User: The target is glutathione peroxidase from Bacillales.

Target sequence: MTTVYDFTVEKADGDKYSMDNYRGKPLVIVNTASKCGFTSQFKELQELYDEYKGKGLVILGFPSDNFNNQEFAEMGQTMAFCELNYGVTFPMFSKVNVKGNAIEPLFSYLTSQKKGMITEGIKWNFTKFVIDRDGNIVERFAPQTAPIKMKKVIECIVQ

Starting minibinder: SEKELIIKIAERFRKLFKEVLERNPDDKDFALAFGDLEKVVENLKKALKDEKSSEEEEEEKLSDFKDAVIFMLEIAIDKGMAELVIEIALNQ

Reply: Every structure and binding outcome discussed here is a computational prediction, not a measurement.

User: Binder D36 hydrogen-bonds to target G37, Q70 and W124, and binder D67 meets target F67, K99 and W124. Binder A68 and I75 touch target W124 and Q144, respectively. How does D36H/D67Y/A68F/I75S compare with the start in affinity?

Reply: It is predicted to fall far short, so the start remains the parent sequence. The mutant has no reliable placement on the target. Three larger side chains may crowd target W124, but no single swap can be blamed.

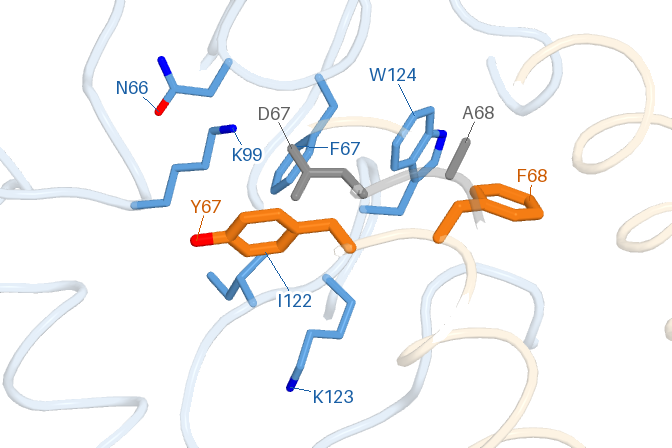
Binder D67Y/A68F near target F67, K99 and W124, with old side chains gray, new ones orange and target residues blue. In every panel, a dashed line is a polar contact in that particular model; some don't hold up in repeat predictions, and the text doesn't count them.

User: Would D36E alone, changing the aspartate bonded to target G37, Q70 and W124, help or hurt?

Reply: It helps predicted binding greatly, and this mutant becomes the parent sequence. Glutamate keeps the same partners, while binder E74 gains hydrogen bonds to the backbone of target M117 and T119. The extra methylene probably lets the carboxylate reach its partners while the binder settles more comfortably.

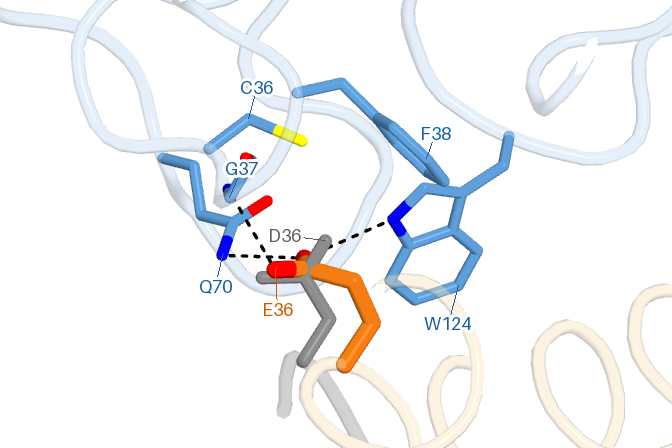
Binder D36E beside target G37, Q70 and W124.

User: Binder D67 lies against target F67 and W124 and forms a salt bridge with target K99. If D67S were the only difference, would binding remain the same?

Reply: Yes, predicted binding stays about level, and the swap is not kept. Serine touches both aromatic rings but gives up the salt bridge. That charge pair seems to add little, perhaps because water competes for it.

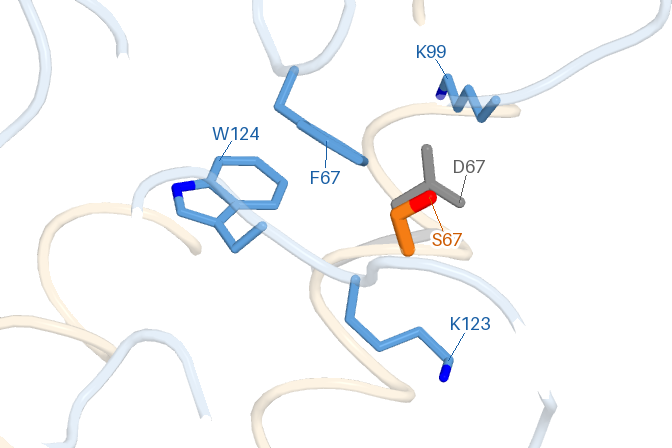
Binder D67S beside target F67, K99 and W124.

User: Is D29L/E36D/S63N/E74Q worth keeping? Binder D29 touches target Q144, binder E36 bonds to target G37, Q70 and W124, and binder S63 to target K99. Binder E74 holds the target's M117 to T119 backbone and pairs with its K123.

Reply: No, computed binding declines sharply, leaving no dependable model of the complex. Undoing the helpful D36E probably contributes, and removing the charge at binder position 74 may add to the loss.

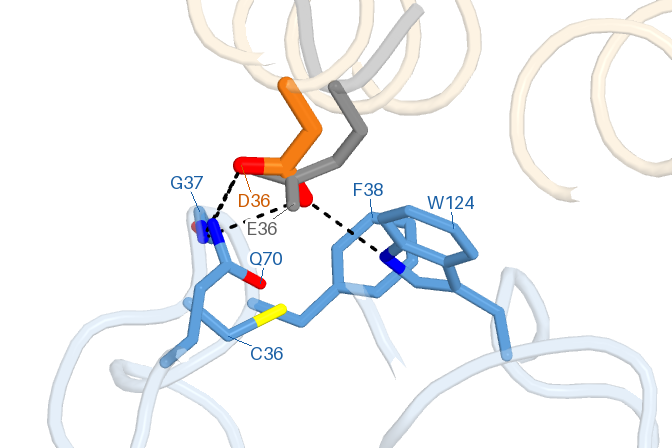
Binder E36D near target G37, Q70 and W124.

User: Binder V40 rests against target N68 and W124, binder D67 meets target F67, K99 and W124, and binder E55 and K66 have no lasting target contact. Does V40A/E55L/K66E/D67S improve binding, or is it a liability?

Reply: It improves predicted binding, and all four swaps join the parent sequence. Binder A40 only grazes target N68, binder S67 retains the aromatic contacts, and binder L55 and E66 stay unengaged. Binder D64 now touches target F67 and takes over the salt bridge to target K99, while binder E36 adds a backbone hydrogen bond with target N68. A smaller residue at binder position 40 might permit this adjustment, but no mutant isolates the source of the gain.

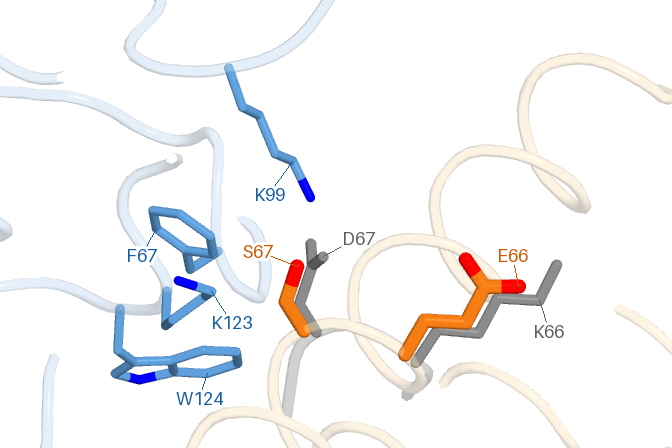
Binder K66E/D67S with target F67, K99 and W124.

User: Binder K39 only brushes target G37, N68 and Q70. How does K39M compare with the parent sequence in affinity?

Reply: The predictions match closely, so lysine stays. Methionine settles against target N68, but a nonpolar chain probably gains little beside a polar amide.

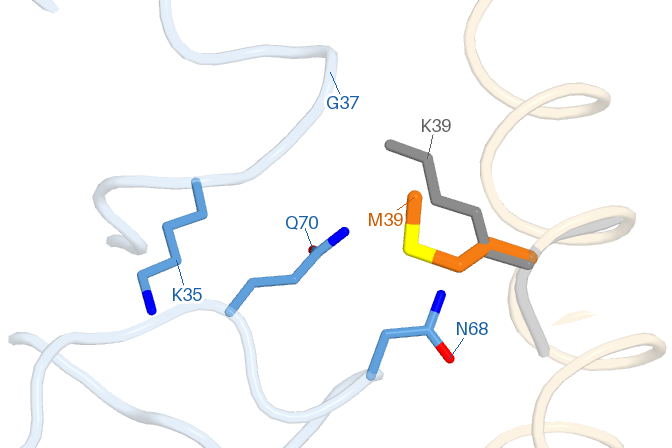
Binder K39M near target G37, N68 and Q70.

User: Binder N43 grazes target N68, binder S63 bonds to target K99, binder E74 holds target M117, I118 and K123, and binder I75 touches target Q144. Would N43T/S63A/E74S/I75E help or hurt?

Reply: It hurts modelled binding badly. Binder T43 and E75 gain hydrogen bonds to target N68 and Q144, respectively, but binder A63 loses its bond, and binder S74 merely touches target M117. Binder F71 also leaves target F38 and P143. Losing the glutamate's backbone bonds and salt bridge is a plausible cause, since serine is short and uncharged, though the other swaps may share the blame.

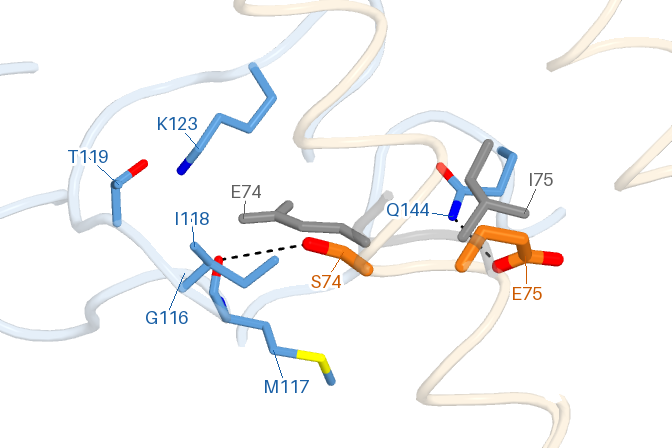
Binder E74S/I75E beside target M117, I118, K123 and Q144.

User: Binder L32 touches target F38, binder D64 engages target F67, N68 and K99, binder A68 meets target W124, and binder E74 holds target M117, I118 and K123. With L32E/D64Y/A68F/E74Y, would binding remain the same?

Reply: No, it is expected to decrease steeply, and the binder's placement becomes uncertain. A charge beside target F38, extra bulk against target W124 and the loss of two bonded carboxylates could each contribute.

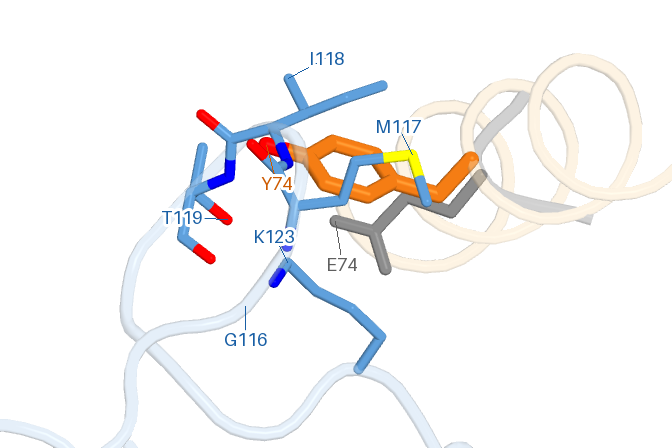
Binder E74Y, laid onto the parent sequence's pose, near target M117, I118 and K123.

User: Binder E36 hydrogen-bonds with target G37, N68, Q70 and W124. Would E36I be worth keeping?

Reply: No, predicted binding declines greatly. Isoleucine still contacts target W124 but makes none of those bonds, and binder S63 and D64 lose hydrogen bonds too. This single swap suggests that the site needs hydrogen-bond acceptors, which hydrophobic contact cannot replace.

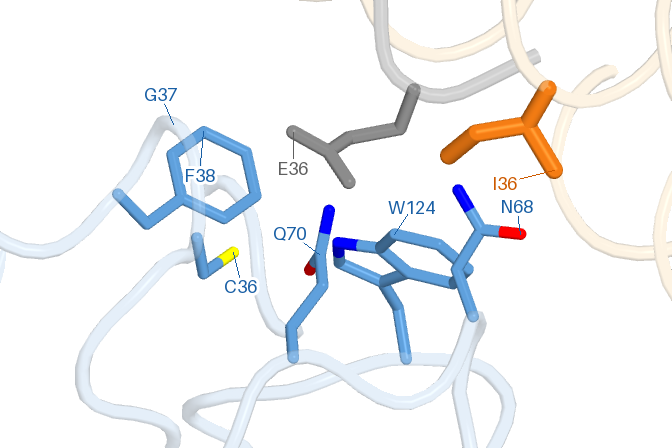
Binder E36I among target G37, N68, Q70 and W124.

User: Binder S67 sits against target F67 and W124. Does S67F improve binding, or is it a liability?

Reply: Neither; it is predicted to be neutral, and serine stays. The ring additionally reaches target K99 and K123, but binder D64 loses its salt bridge and binder E74 its bond to target M117. The gains and losses may cancel.

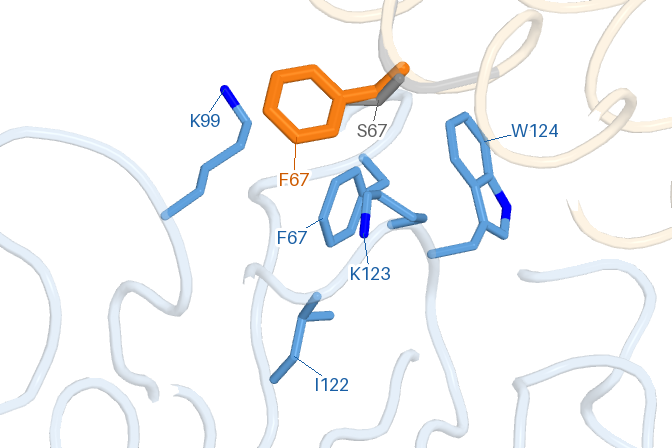
Binder S67F beside target F67, K99, K123 and W124.

User: Binder L32 touches target F38, binder S67 touches target F67 and W124, and binder D50 and K61 lack stable target contacts. How does L32I/D50N/K61T/S67D compare in affinity?

Reply: Its computed affinity is close to that of the parent sequence, which is retained. Binder I32 contacts target G37 as well as F38, binder D67 pairs with target K99 again, and binder N50 and T61 remain unengaged. Isoleucine seems an adequate hydrophobic substitute, and the restored salt bridge brings no evident benefit.

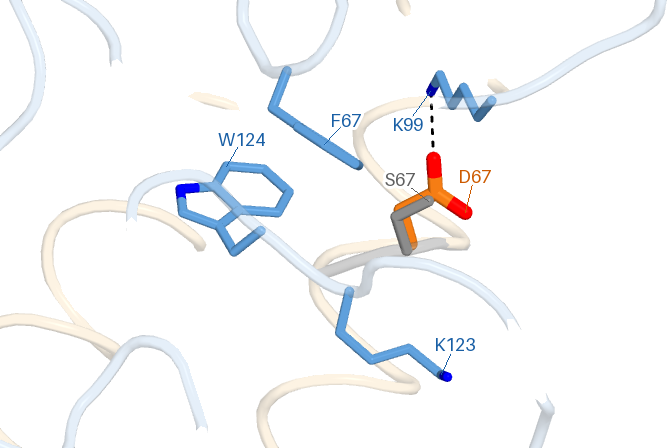
Binder S67D near target F67, K99 and W124.

User: Binder D29 and I75 touch target Q144, binder K39 skims target G37, N68 and Q70, and binder D64 engages target F67, N68 and K99. Would D29N/K39T/D64I/I75N help or hurt?

Reply: It hurts, according to the prediction. Binder N29 and D78 gain hydrogen bonds to target Q144, which binder N75 still touches, and binder T39 meets target N68. However, binder I64 contacts only target W124, and binder S67 leaves both aromatic partners. Losing the aspartate's backbone bond and salt bridge may outweigh the gains, though that swap is not tested alone.

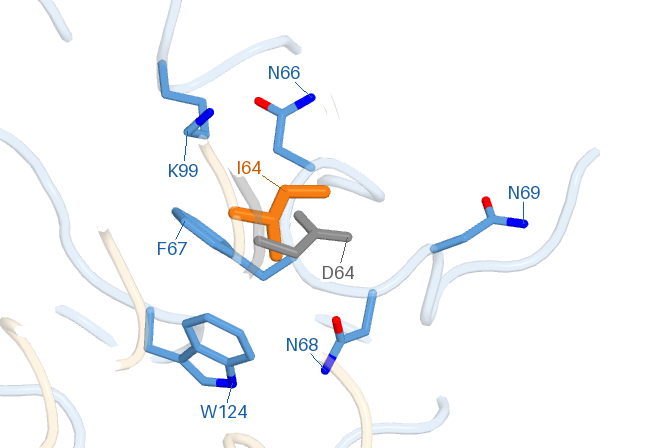
Binder D64I near target F67, N68, K99 and W124.

User: Binder D50 and E51 lie in a loop without steady target contact, while binder L32 meets target F38 and binder S67 meets target F67 and W124. Would L32I/D50N/E51P/S67D leave binding the same?

Reply: Yes, predicted binding is about the same, so the parent sequence stands. Binder I32 again adds target G37, and binder D67 pairs with target K99. The proline is probably tolerated because it lies outside the helices and the interface.

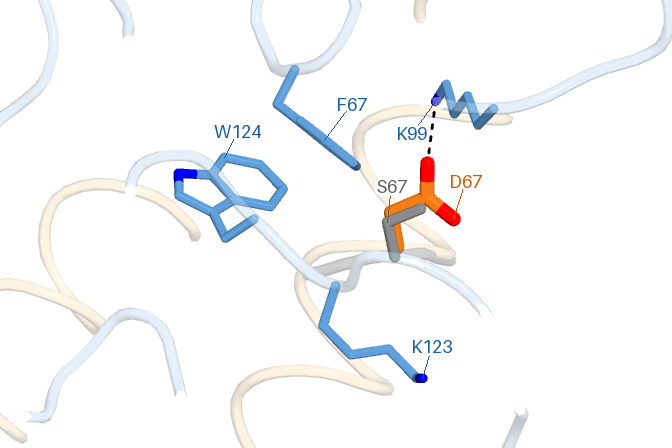
Binder S67D with target F67, K99, K123 and W124.

User: Binder N43 makes only glancing contact with target N68. Is N43Q worth adopting?

Reply: Not especially; modelled binding barely changes, and asparagine stays. The longer glutamine lies against target N68 and hydrogen-bonds to its backbone, but that may only repay the cost of immobilizing a flexible side chain.

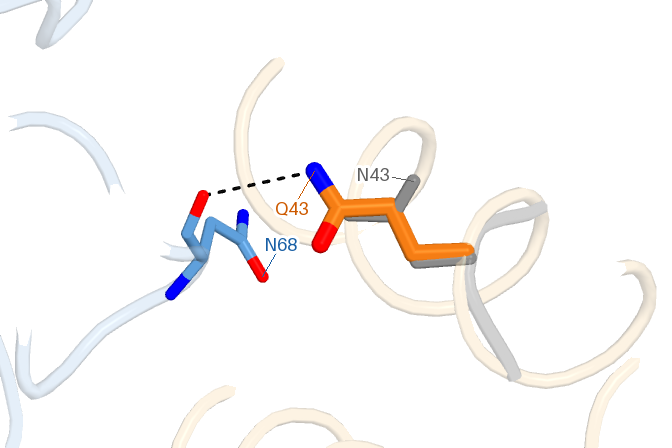
Binder N43Q beside target N68.

User: Binder E36 bonds to target G37, N68, Q70 and W124, and binder S67 touches target F67 and W124. Binder I70 meets target I118 and K123, and binder F71 nestles among target F38, W124, P143 and Q144. Is E36T/S67Y/I70E/F71T an improvement or a liability?

Reply: It is a severe liability in the prediction, and the binder sits differently. Binder T36 has no lasting partner, binder Y67 moves to target W124, P143 and Q144, binder E70 touches target A142, and binder T71 bonds to target Q144. Removing the glutamate and two hydrophobic side chains together probably dismantles the original fit.

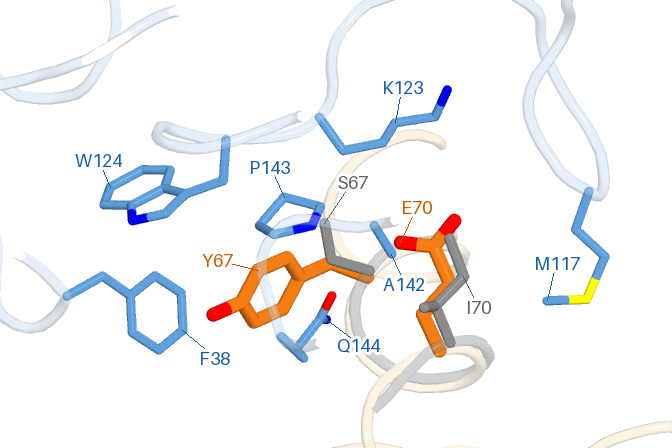
Binder S67Y/I70E near target W124, A142, P143 and Q144, with the parent binder laid onto the mutant's pose.

User: Which design is best overall, and what does this target want from a binder?

Reply: The best carries D36E/V40A/E55L/K66E/D67S. It is predicted to bind far better than the start, with a confidently modelled interface.

Final sequence: SEKELIIKIAERFRKLFKEVLERNPDDKDFALAFGELEKAVENLKKALKDEKSSLEEEEEKLSDFESAVIFMLEIAIDKGMAELVIEIALNQ

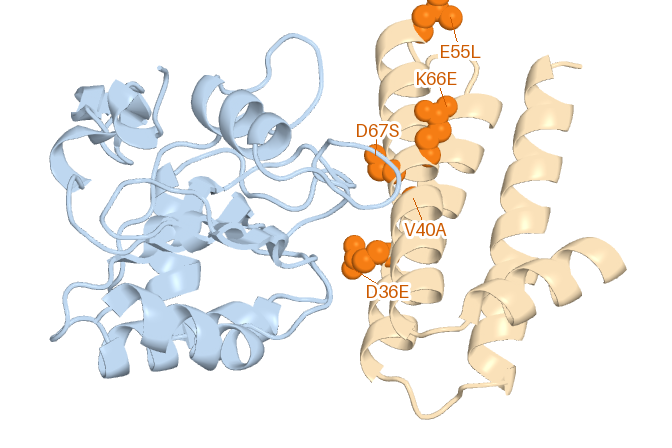
The whole final complex, with the target pale blue, the binder pale orange and side chains that differ from the start as orange spheres.

The predictions favor a binder whose second and third helices present carboxylates and hydrophobic side chains to the target's loops. The clearest preference is glutamate at binder position 36, bonding to target G37, Q70 and W124; both shorter aspartate and nonpolar isoleucine fare far worse. Binder E74 holds the backbone of target M117 and I118 and pairs with target K123, while binder D64 does likewise with target N68 and K99. Support for these two comes only from combined swaps.

The modelled hydrophobic contacts use leucine or isoleucine at binder position 32 against target F38, binder F71 among target F38, W124 and P143, and binder I70 and I77 against target I118. Small binder A68 fits beside target W124. Binder position 67 accepts aspartate, serine or phenylalanine, and extra contacts from binder positions 39 and 43 bring little.

The predictions argue against removing the three anchoring carboxylates and, less certainly, against enlarging binder A68 or making the hydrophobic contacts polar.